Mutations in a nanobody designed against an ArnR1-like winged helix-turn-helix protein

The target is an ArnR1-like winged helix-turn-helix domain-containing protein from the Asgard group.

Target sequence, possibly a single domain: MIDNGETIESLVDRLGRTKRLILIELTKGEAGYKKLSKKLRIGLDTIRSHIKTGKHSNSLNQLGLIQQEERGWSITESGEKVLEILRKNPEYSSFFFDTTSMEKEN

Starting nanobody, numbered sequentially along the chain: EVQLQASGGGLVQAGGSLRLSCAASRSGSKIYSWGWYRQAPGKQRELVASITGTTTTNYPDSVKGRFAISRDNAENTVYLQMNSLKPEDTAVYYCNTETFIGREFWGQGTQVTVSS

A model of the two together, with the target as the first chain:
Amino acid sequence: MIDNGETIESLVDRLGRTKRLILIELTKGEAGYKKLSKKLRIGLDTIRSHIKTGKHSNSLNQLGLIQQEERGWSITESGEKVLEILRKNPEYSSFFFDTTSMEKEN
Amino acid sequence: EVQLQASGGGLVQAGGSLRLSCAASRSGSKIYSWGWYRQAPGKQRELVASITGTTTTNYPDSVKGRFAISRDNAENTVYLQMNSLKPEDTAVYYCNTETFIGREFWGQGTQVTVSS
Repeated sequence: MIDNGETIESLVDRLGRTKRLILIELTKGEAGYKKLSKKLRIGLDTIRSHIKTGKHSNSLNQLGLIQQEERGWSITESGEKVLEILRKNPEYSSFFFDTTSMEKEN
Repeated sequence: EVQLQASGGGLVQAGGSLRLSCAASRSGSKIYSWGWYRQAPGKQRELVASITGTTTTNYPDSVKGRFAISRDNAENTVYLQMNSLKPEDTAVYYCNTETFIGREFWGQGTQVTVSS
């Protein structure tokens, strides 16, 4: 829920790279922390912070962009609007088709 | 895998209206864009309408102003409103989708026949 007078575009501008990559990975299907950690090569605690608990910024769940399912997380309607913007962004559009998060092991 | 089910075709008099629907099966993959195409006997398949994201539409001149594409994300469905129909609009109409990961899926088509 982005009910504080903020546009979708402004919200997207506040999302860091990790949150954006998590959202993009979820376009490929519902996923839990372990799958996302493996796919993105990001530690489990970091994944949990960005998805649910929030530490230095609101999590994707707190922003209303994803919701919890029995076996992981799925994209909400608001999350789809963010993803539409990211799909058109030249910096991020390739990540929808790409396994770049798995191409380099560093 | 996305399965598409198109409906709403039929016989209509020239000047009339028809509304096509295309529902996508729910899958793990999210849909990025929808399109409607048509193919008349002896002719090449042609784009009739597309919608990318939530609002970006495209129409060829032959249908612009007469046809309107819209989507309903809650129902995972796209519509084609066809007004001021002409005999030249007679064709099989196909819907398709492209997912966010670039995979393309096609429906089987629905016959539209416009009588003079």

All structures and binding effects described here are predictions, and none has been measured.

The first variant combines G28->R and K30->V in CDR1 with E104->Y in CDR3. G28 makes a backbone hydrogen bond with target G29, and E104 has no stable contact. K30 bonds to the backbone of target T27, packs against I75 and forms a salt bridge with E80. The result is a predicted gain, and the variant becomes the parent, the design on which further mutations are made. R28 only grazes target T27 and G29, V30 packs against T27 and E80, and Y104 makes no lasting contact. The salt bridge is evidently dispensable here, although no single mutation can be credited.

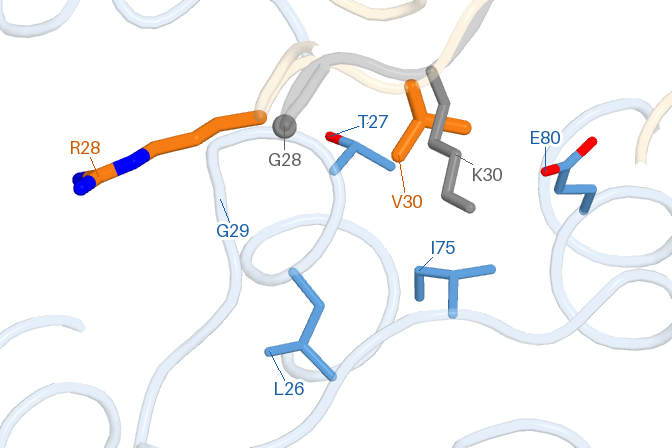
K30->V and G28->R near target T27, G29, I75 and E80, with old side chains gray, new ones orange and target residues blue. Throughout, dashed lines are the polar contacts of just the one model drawn; the text counts only contacts that most of the models share.

F100->V changes a CDR3 residue that packs against target T27, L83, E84, R87 and F96 and hydrogen-bonds to R87 through its backbone. A large loss is predicted. No reliable pose is found, which suggests that this parent depends on the broad surface the ring covers.

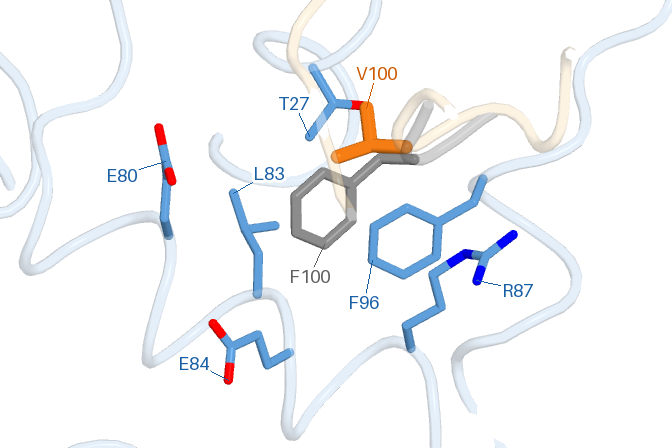
F100->V laid onto the parent's pose, near target T27, L83, R87 and F96.

T54->Y in CDR2 comes together with E98->G and F100->Y in CDR3. T54 rests against target K81, E98 forms a salt bridge with R87, and F100 fills the patch between T27 and F96. This variant also gives a large predicted loss. Its placement is uncertain, and either the missing charge pair or crowding by the tyrosines could be responsible.

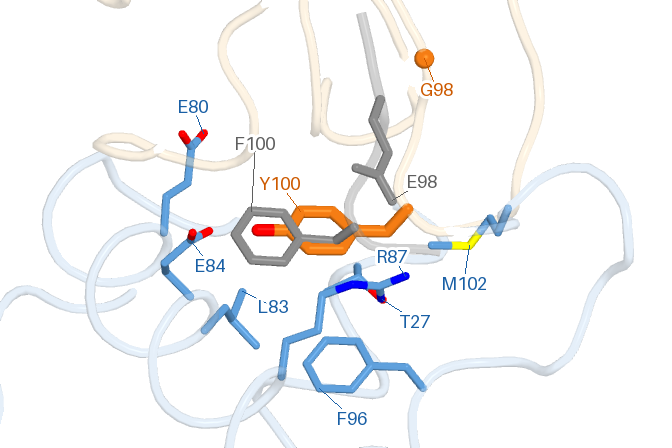
F100->Y and E98->G near target T27, E84, R87 and F96.

I101->S replaces a CDR3 side chain that packs against target K28. It brings a predicted gain and is carried forward. S101 lightly touches target F96 and F97. A small polar residue may let this parent's loop settle more easily, but such sparse contacts do not establish a cause.

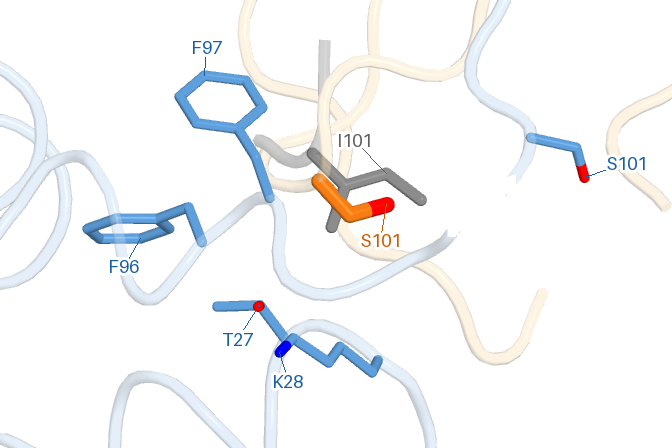
I101->S near target T27, K28, F96 and F97.

The next variant carries V30->R, T54->I and S101->K. In the parent, V30 packs against target T27, I75 and E80, while T54 grazes E84 and S101 grazes F96 and F97. The predicted loss is large, and no dependable pose emerges. Long, charged side chains may fit poorly beside these partly nonpolar surfaces, though the isoleucine could also contribute.

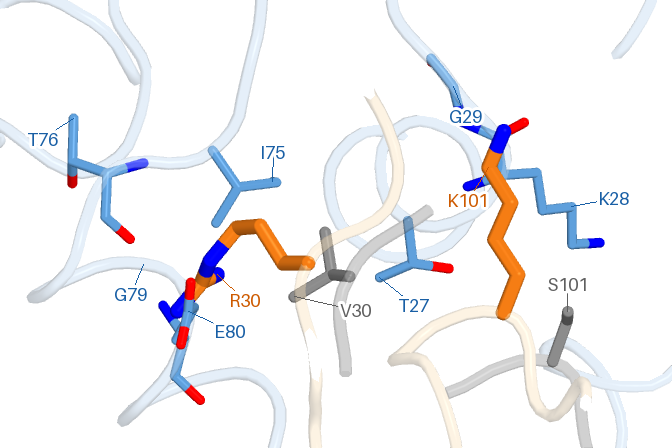
V30->R and S101->K laid onto the parent's pose, near target T27, K28, I75 and E80.

F100->V is tried again, now beside S101, with the ring still covering target T27, L83, E84, R87 and F96. The outcome is again a large predicted loss. The complex cannot be modelled with confidence, so serine next door does not appear to compensate for the ring.

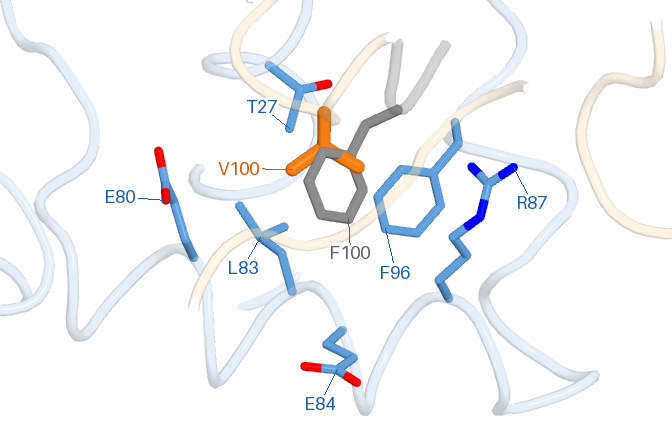
F100->V near target T27, L83, E84, R87 and F96.

F100->E puts a carboxylate in place of the same ring and its contacts. This produces a predicted loss. The nanobody adopts a different pose, in which E100 packs against target Y33 and K34, hydrogen-bonds to their backbone and bonds to W73 through its own backbone. A charge is probably unwelcome beside target L83 and F96.

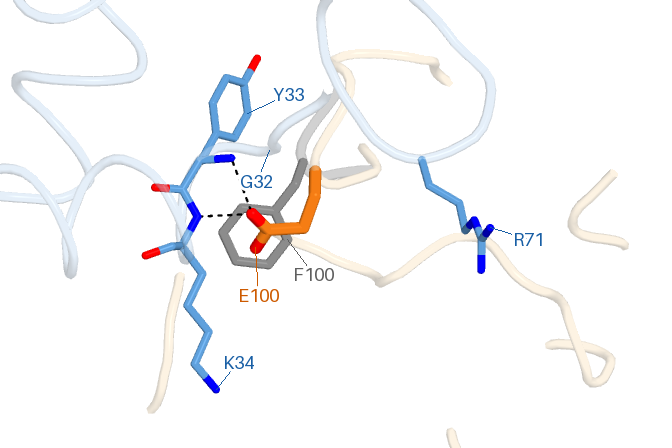
F100->E near target G32, Y33, K34 and R71, with the parent laid onto the variant's pose.

G53->S adds a side chain in CDR2, where glycine only brushes target E84. Predicted binding is essentially unchanged, and the parent is kept. S53 makes a backbone hydrogen bond to E84, while binder Y32 gains packing against E84 and binder T54 against K81. The cost of partly burying a hydroxyl may offset these additions.

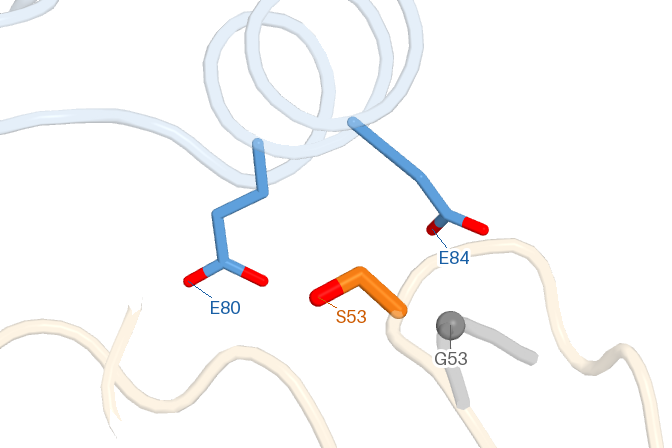
G53->S near target E80 and E84.

R28->G, G53->L and Y104->D are made together. R28 lightly touches target T27, G29 and E30, G53 lies close to E84, and Y104 has no stable partner. The combination leads to a large predicted loss, with no trustworthy pose. Leucine may be too bulky against the target helix, and the other two mutations make the nanobody more negative near an acidic surface.

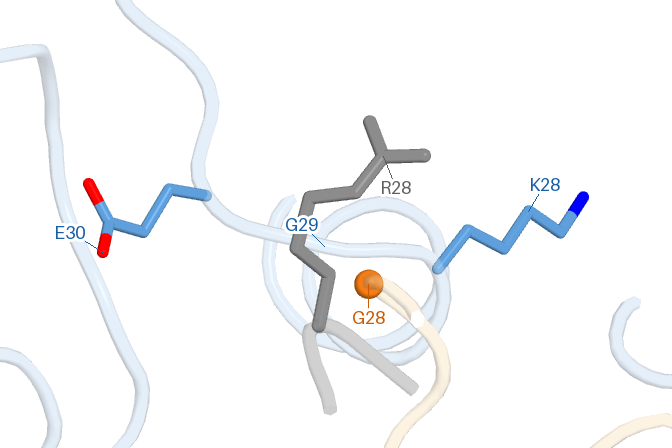
R28->G near target K28, G29 and E30.

Another variant pairs R28->G and Y104->E, both starting residues, with T54->G. Of the old residues, R28 grazes target T27, G29 and E30, T54 grazes E84, and Y104 has no steady contact. A large predicted loss follows. The pose shifts, both glycines lack stable contacts, and E104 forms a salt bridge with target K52. Lightly engaged residues may therefore still help to position the nanobody.

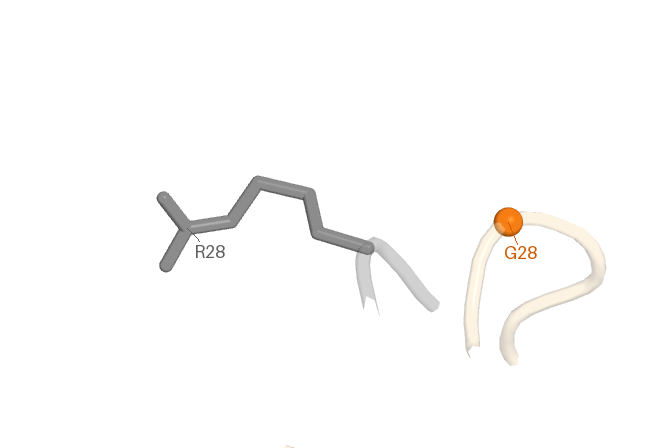
R28->G with the parent laid onto the variant's pose and no target residue close enough to be drawn.

N96->L, F100->I and Y104->W all lie in CDR3. Only F100 has stable contacts, on the target patch around L83, R87 and F96. The prediction is a large loss, and the binding mode is unresolved. Isoleucine may fail to replace the ring, as valine does in this parent, but the other mutations are not tested separately.

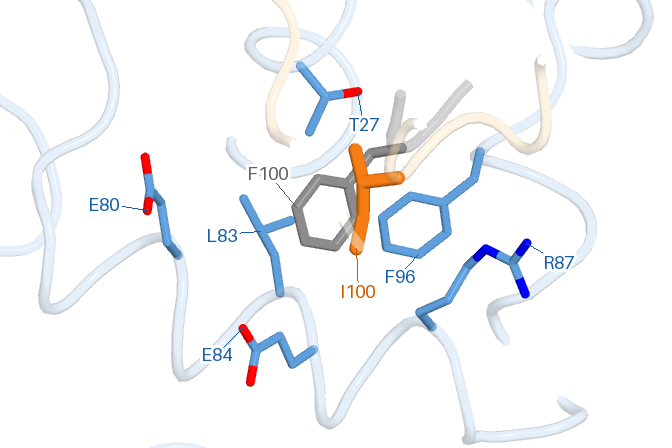
F100->I near target T27, L83, E84, R87 and F96.

S101->L enlarges the residue that skims target F96 and F97. It causes a predicted loss. L101 packs against target K28, as the original isoleucine does. With F100 beside it, position 101 seems to do better with a small residue than with one that leans on this lysine.

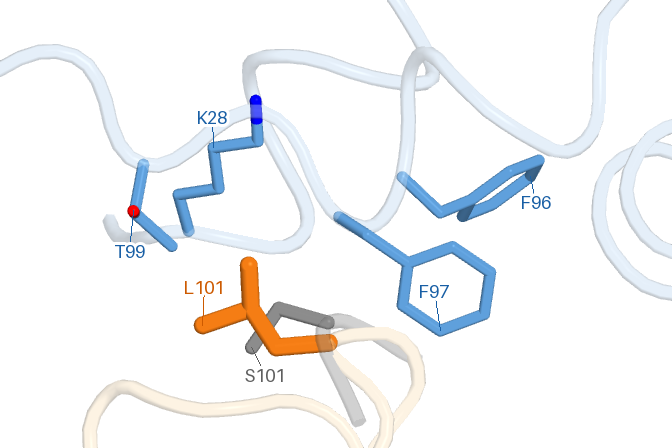
S101->L near target K28, F96 and F97.

Y32->A removes a CDR1 ring that packs against target R87. This single mutation gives a large predicted loss and leaves no credible pose. Aromatic rings pair well with the flat, charged end of arginine, and alanine presumably cannot supply that support.

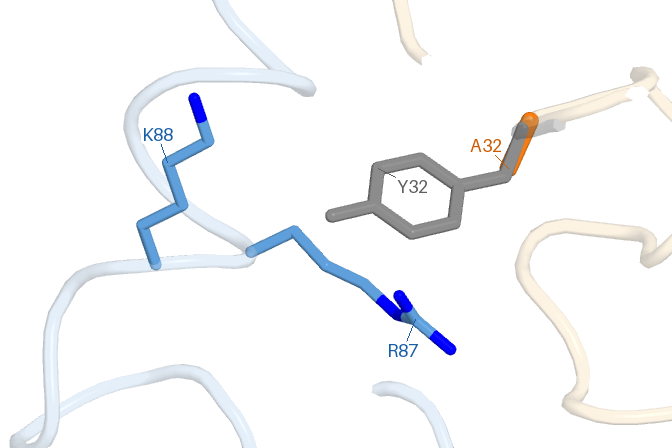
Y32->A laid onto the parent's pose, near target R87 and K88.

Y32->L is then combined with R28->G and Y104->E. Y32 lies against target R87, R28 brushes T27, G29 and E30, and Y104 has no regular contact. Here too the predicted loss is large, and the pose is uncertain. This fits a need for the ring, but the two reversions also occur in an earlier losing variant, so leucine alone cannot be blamed.

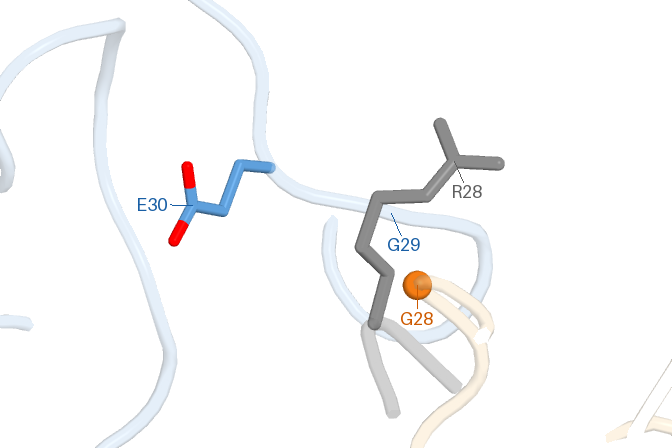
R28->G near target G29 and E30.

G53->A adds a methyl group where glycine just reaches target E84. The variant shows a predicted gain and becomes the parent. A53 packs against target E80 and makes a backbone hydrogen bond to E84. Binder Y32 now packs against E84, T52 hydrogen-bonds to it, and T54 packs against K81. Alanine probably seats CDR2 on the helix without the polarity of serine or the bulk of leucine.

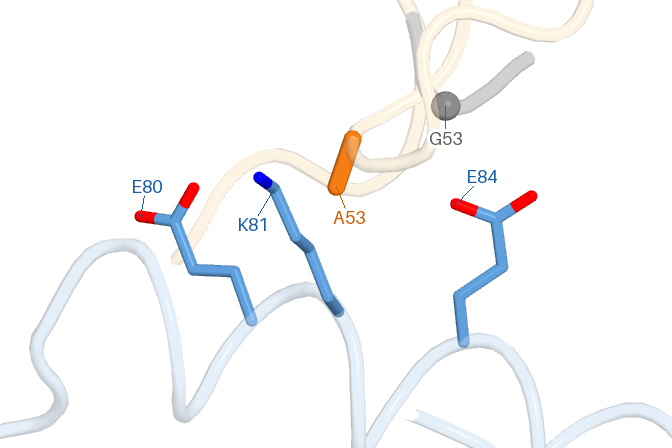
G53->A near target E80, K81 and E84.

F100->V, S101->I and G102->A change three consecutive CDR3 residues. F100 covers target T27, L83, E84, R87 and F96, S101 grazes F96 and F97, and G102 grazes R87 and F97. Together they yield a predicted gain, and all three are kept. V100 retains packing against T27 and F96 and the backbone bond to R87, I101 lightly touches T27, K28, F96 and F97, and A102 packs against F97. Binder V30 loses its packing against target E80. The earlier losing variant with V100 and I101 differs only in having glycines at 53 and 102, so one or both alanines probably make valine acceptable.

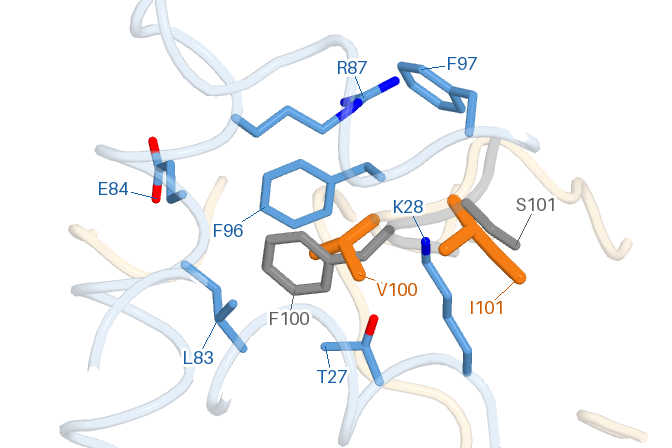
F100->V and S101->I near target T27, K28, R87, F96 and F97.

T99->Y, V100->Y and I101->L alter the same loop. T99 just touches target R87, V100 packs against T27 and F96, and I101 skims T27, K28, F96 and F97. A large loss is predicted, and the nanobody has no well-defined placement. Two adjacent tyrosines may overfill the site, though the three effects cannot be separated.

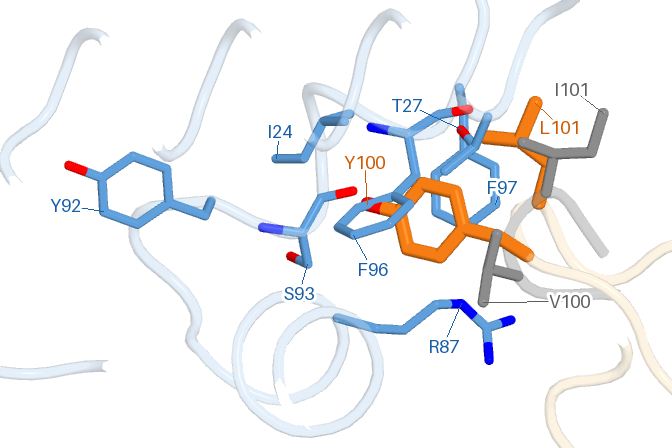
V100->Y and I101->L laid onto the parent's pose, near target T27, R87, F96 and F97.

V100->W places the largest side chain where valine packs against target T27 and F96 and bonds to R87 through its backbone. The result is a large predicted loss, without a reliable pose. The indole is probably too big for the space this loop leaves.

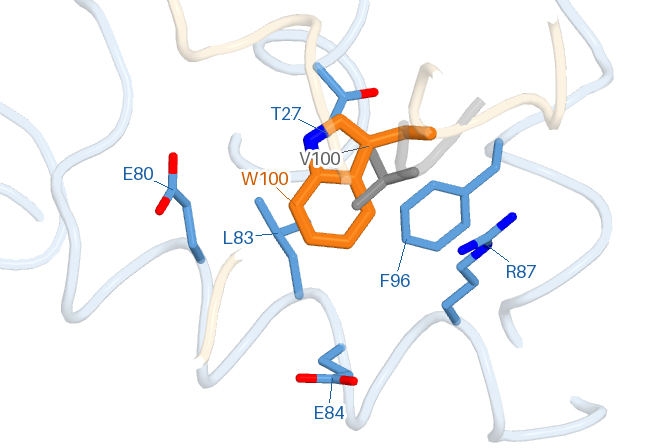
V100->W near target T27, L83, E84, R87 and F96.

The best design is the variant that introduces V100, I101 and A102. It carries G28->R, K30->V, G53->A, F100->V, G102->A and E104->Y, with position 101 back at isoleucine. It has a confidently modelled interface and a large predicted gain over the start.

Final sequence: EVQLQASGGGLVQAGGSLRLSCAASRSRSVIYSWGWYRQAPGKQRELVASITATTTTNYPDSVKGRFAISRDNAENTVYLQMNSLKPEDTAVYYCNTETVIARYFWGQGTQVTVSS

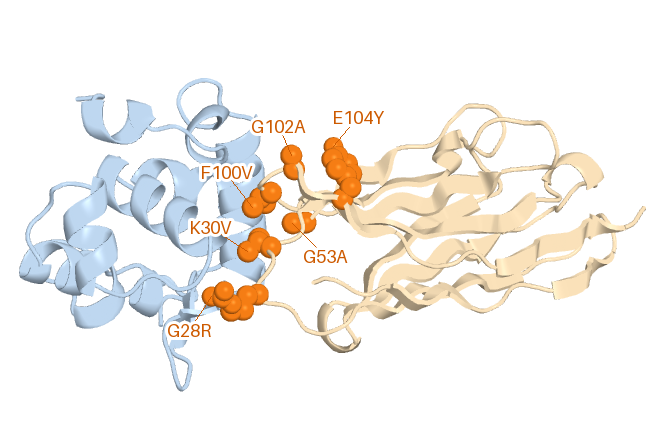
The final complex, with the target pale blue, the nanobody pale orange and side chains that differ from the start as orange spheres.

The predictions favor a binder that grips the target helix bearing E80, K81, E84 and R87. Target R87 is held by the ring of Y32, a salt bridge from E98 and the backbone of residue 100. Target E84 takes hydrogen bonds from T52, A53 and T54, with alanine the best residue tried at 53. In the framework, binder R71 pairs with target E80, and N73 hydrogen-bonds to E77. Neither is tested by mutation.

Beside this helix, the predictions favor nonpolar packing by V30 on target T27 and I75, by residue 100 on T27 and F96, and by A102 on F97. Position 100 suits phenylalanine, or valine once the two alanines and I101 are present, and the preference at 101 also appears to depend on its neighbors. R28, which rests on target E30, and Y104 are worth keeping, although neither is tested alone. The changes to avoid are removing the Y32 ring, placing glutamate or tryptophan at 100, putting leucine at 101 and, less certainly, adding bulk at 53 or 54.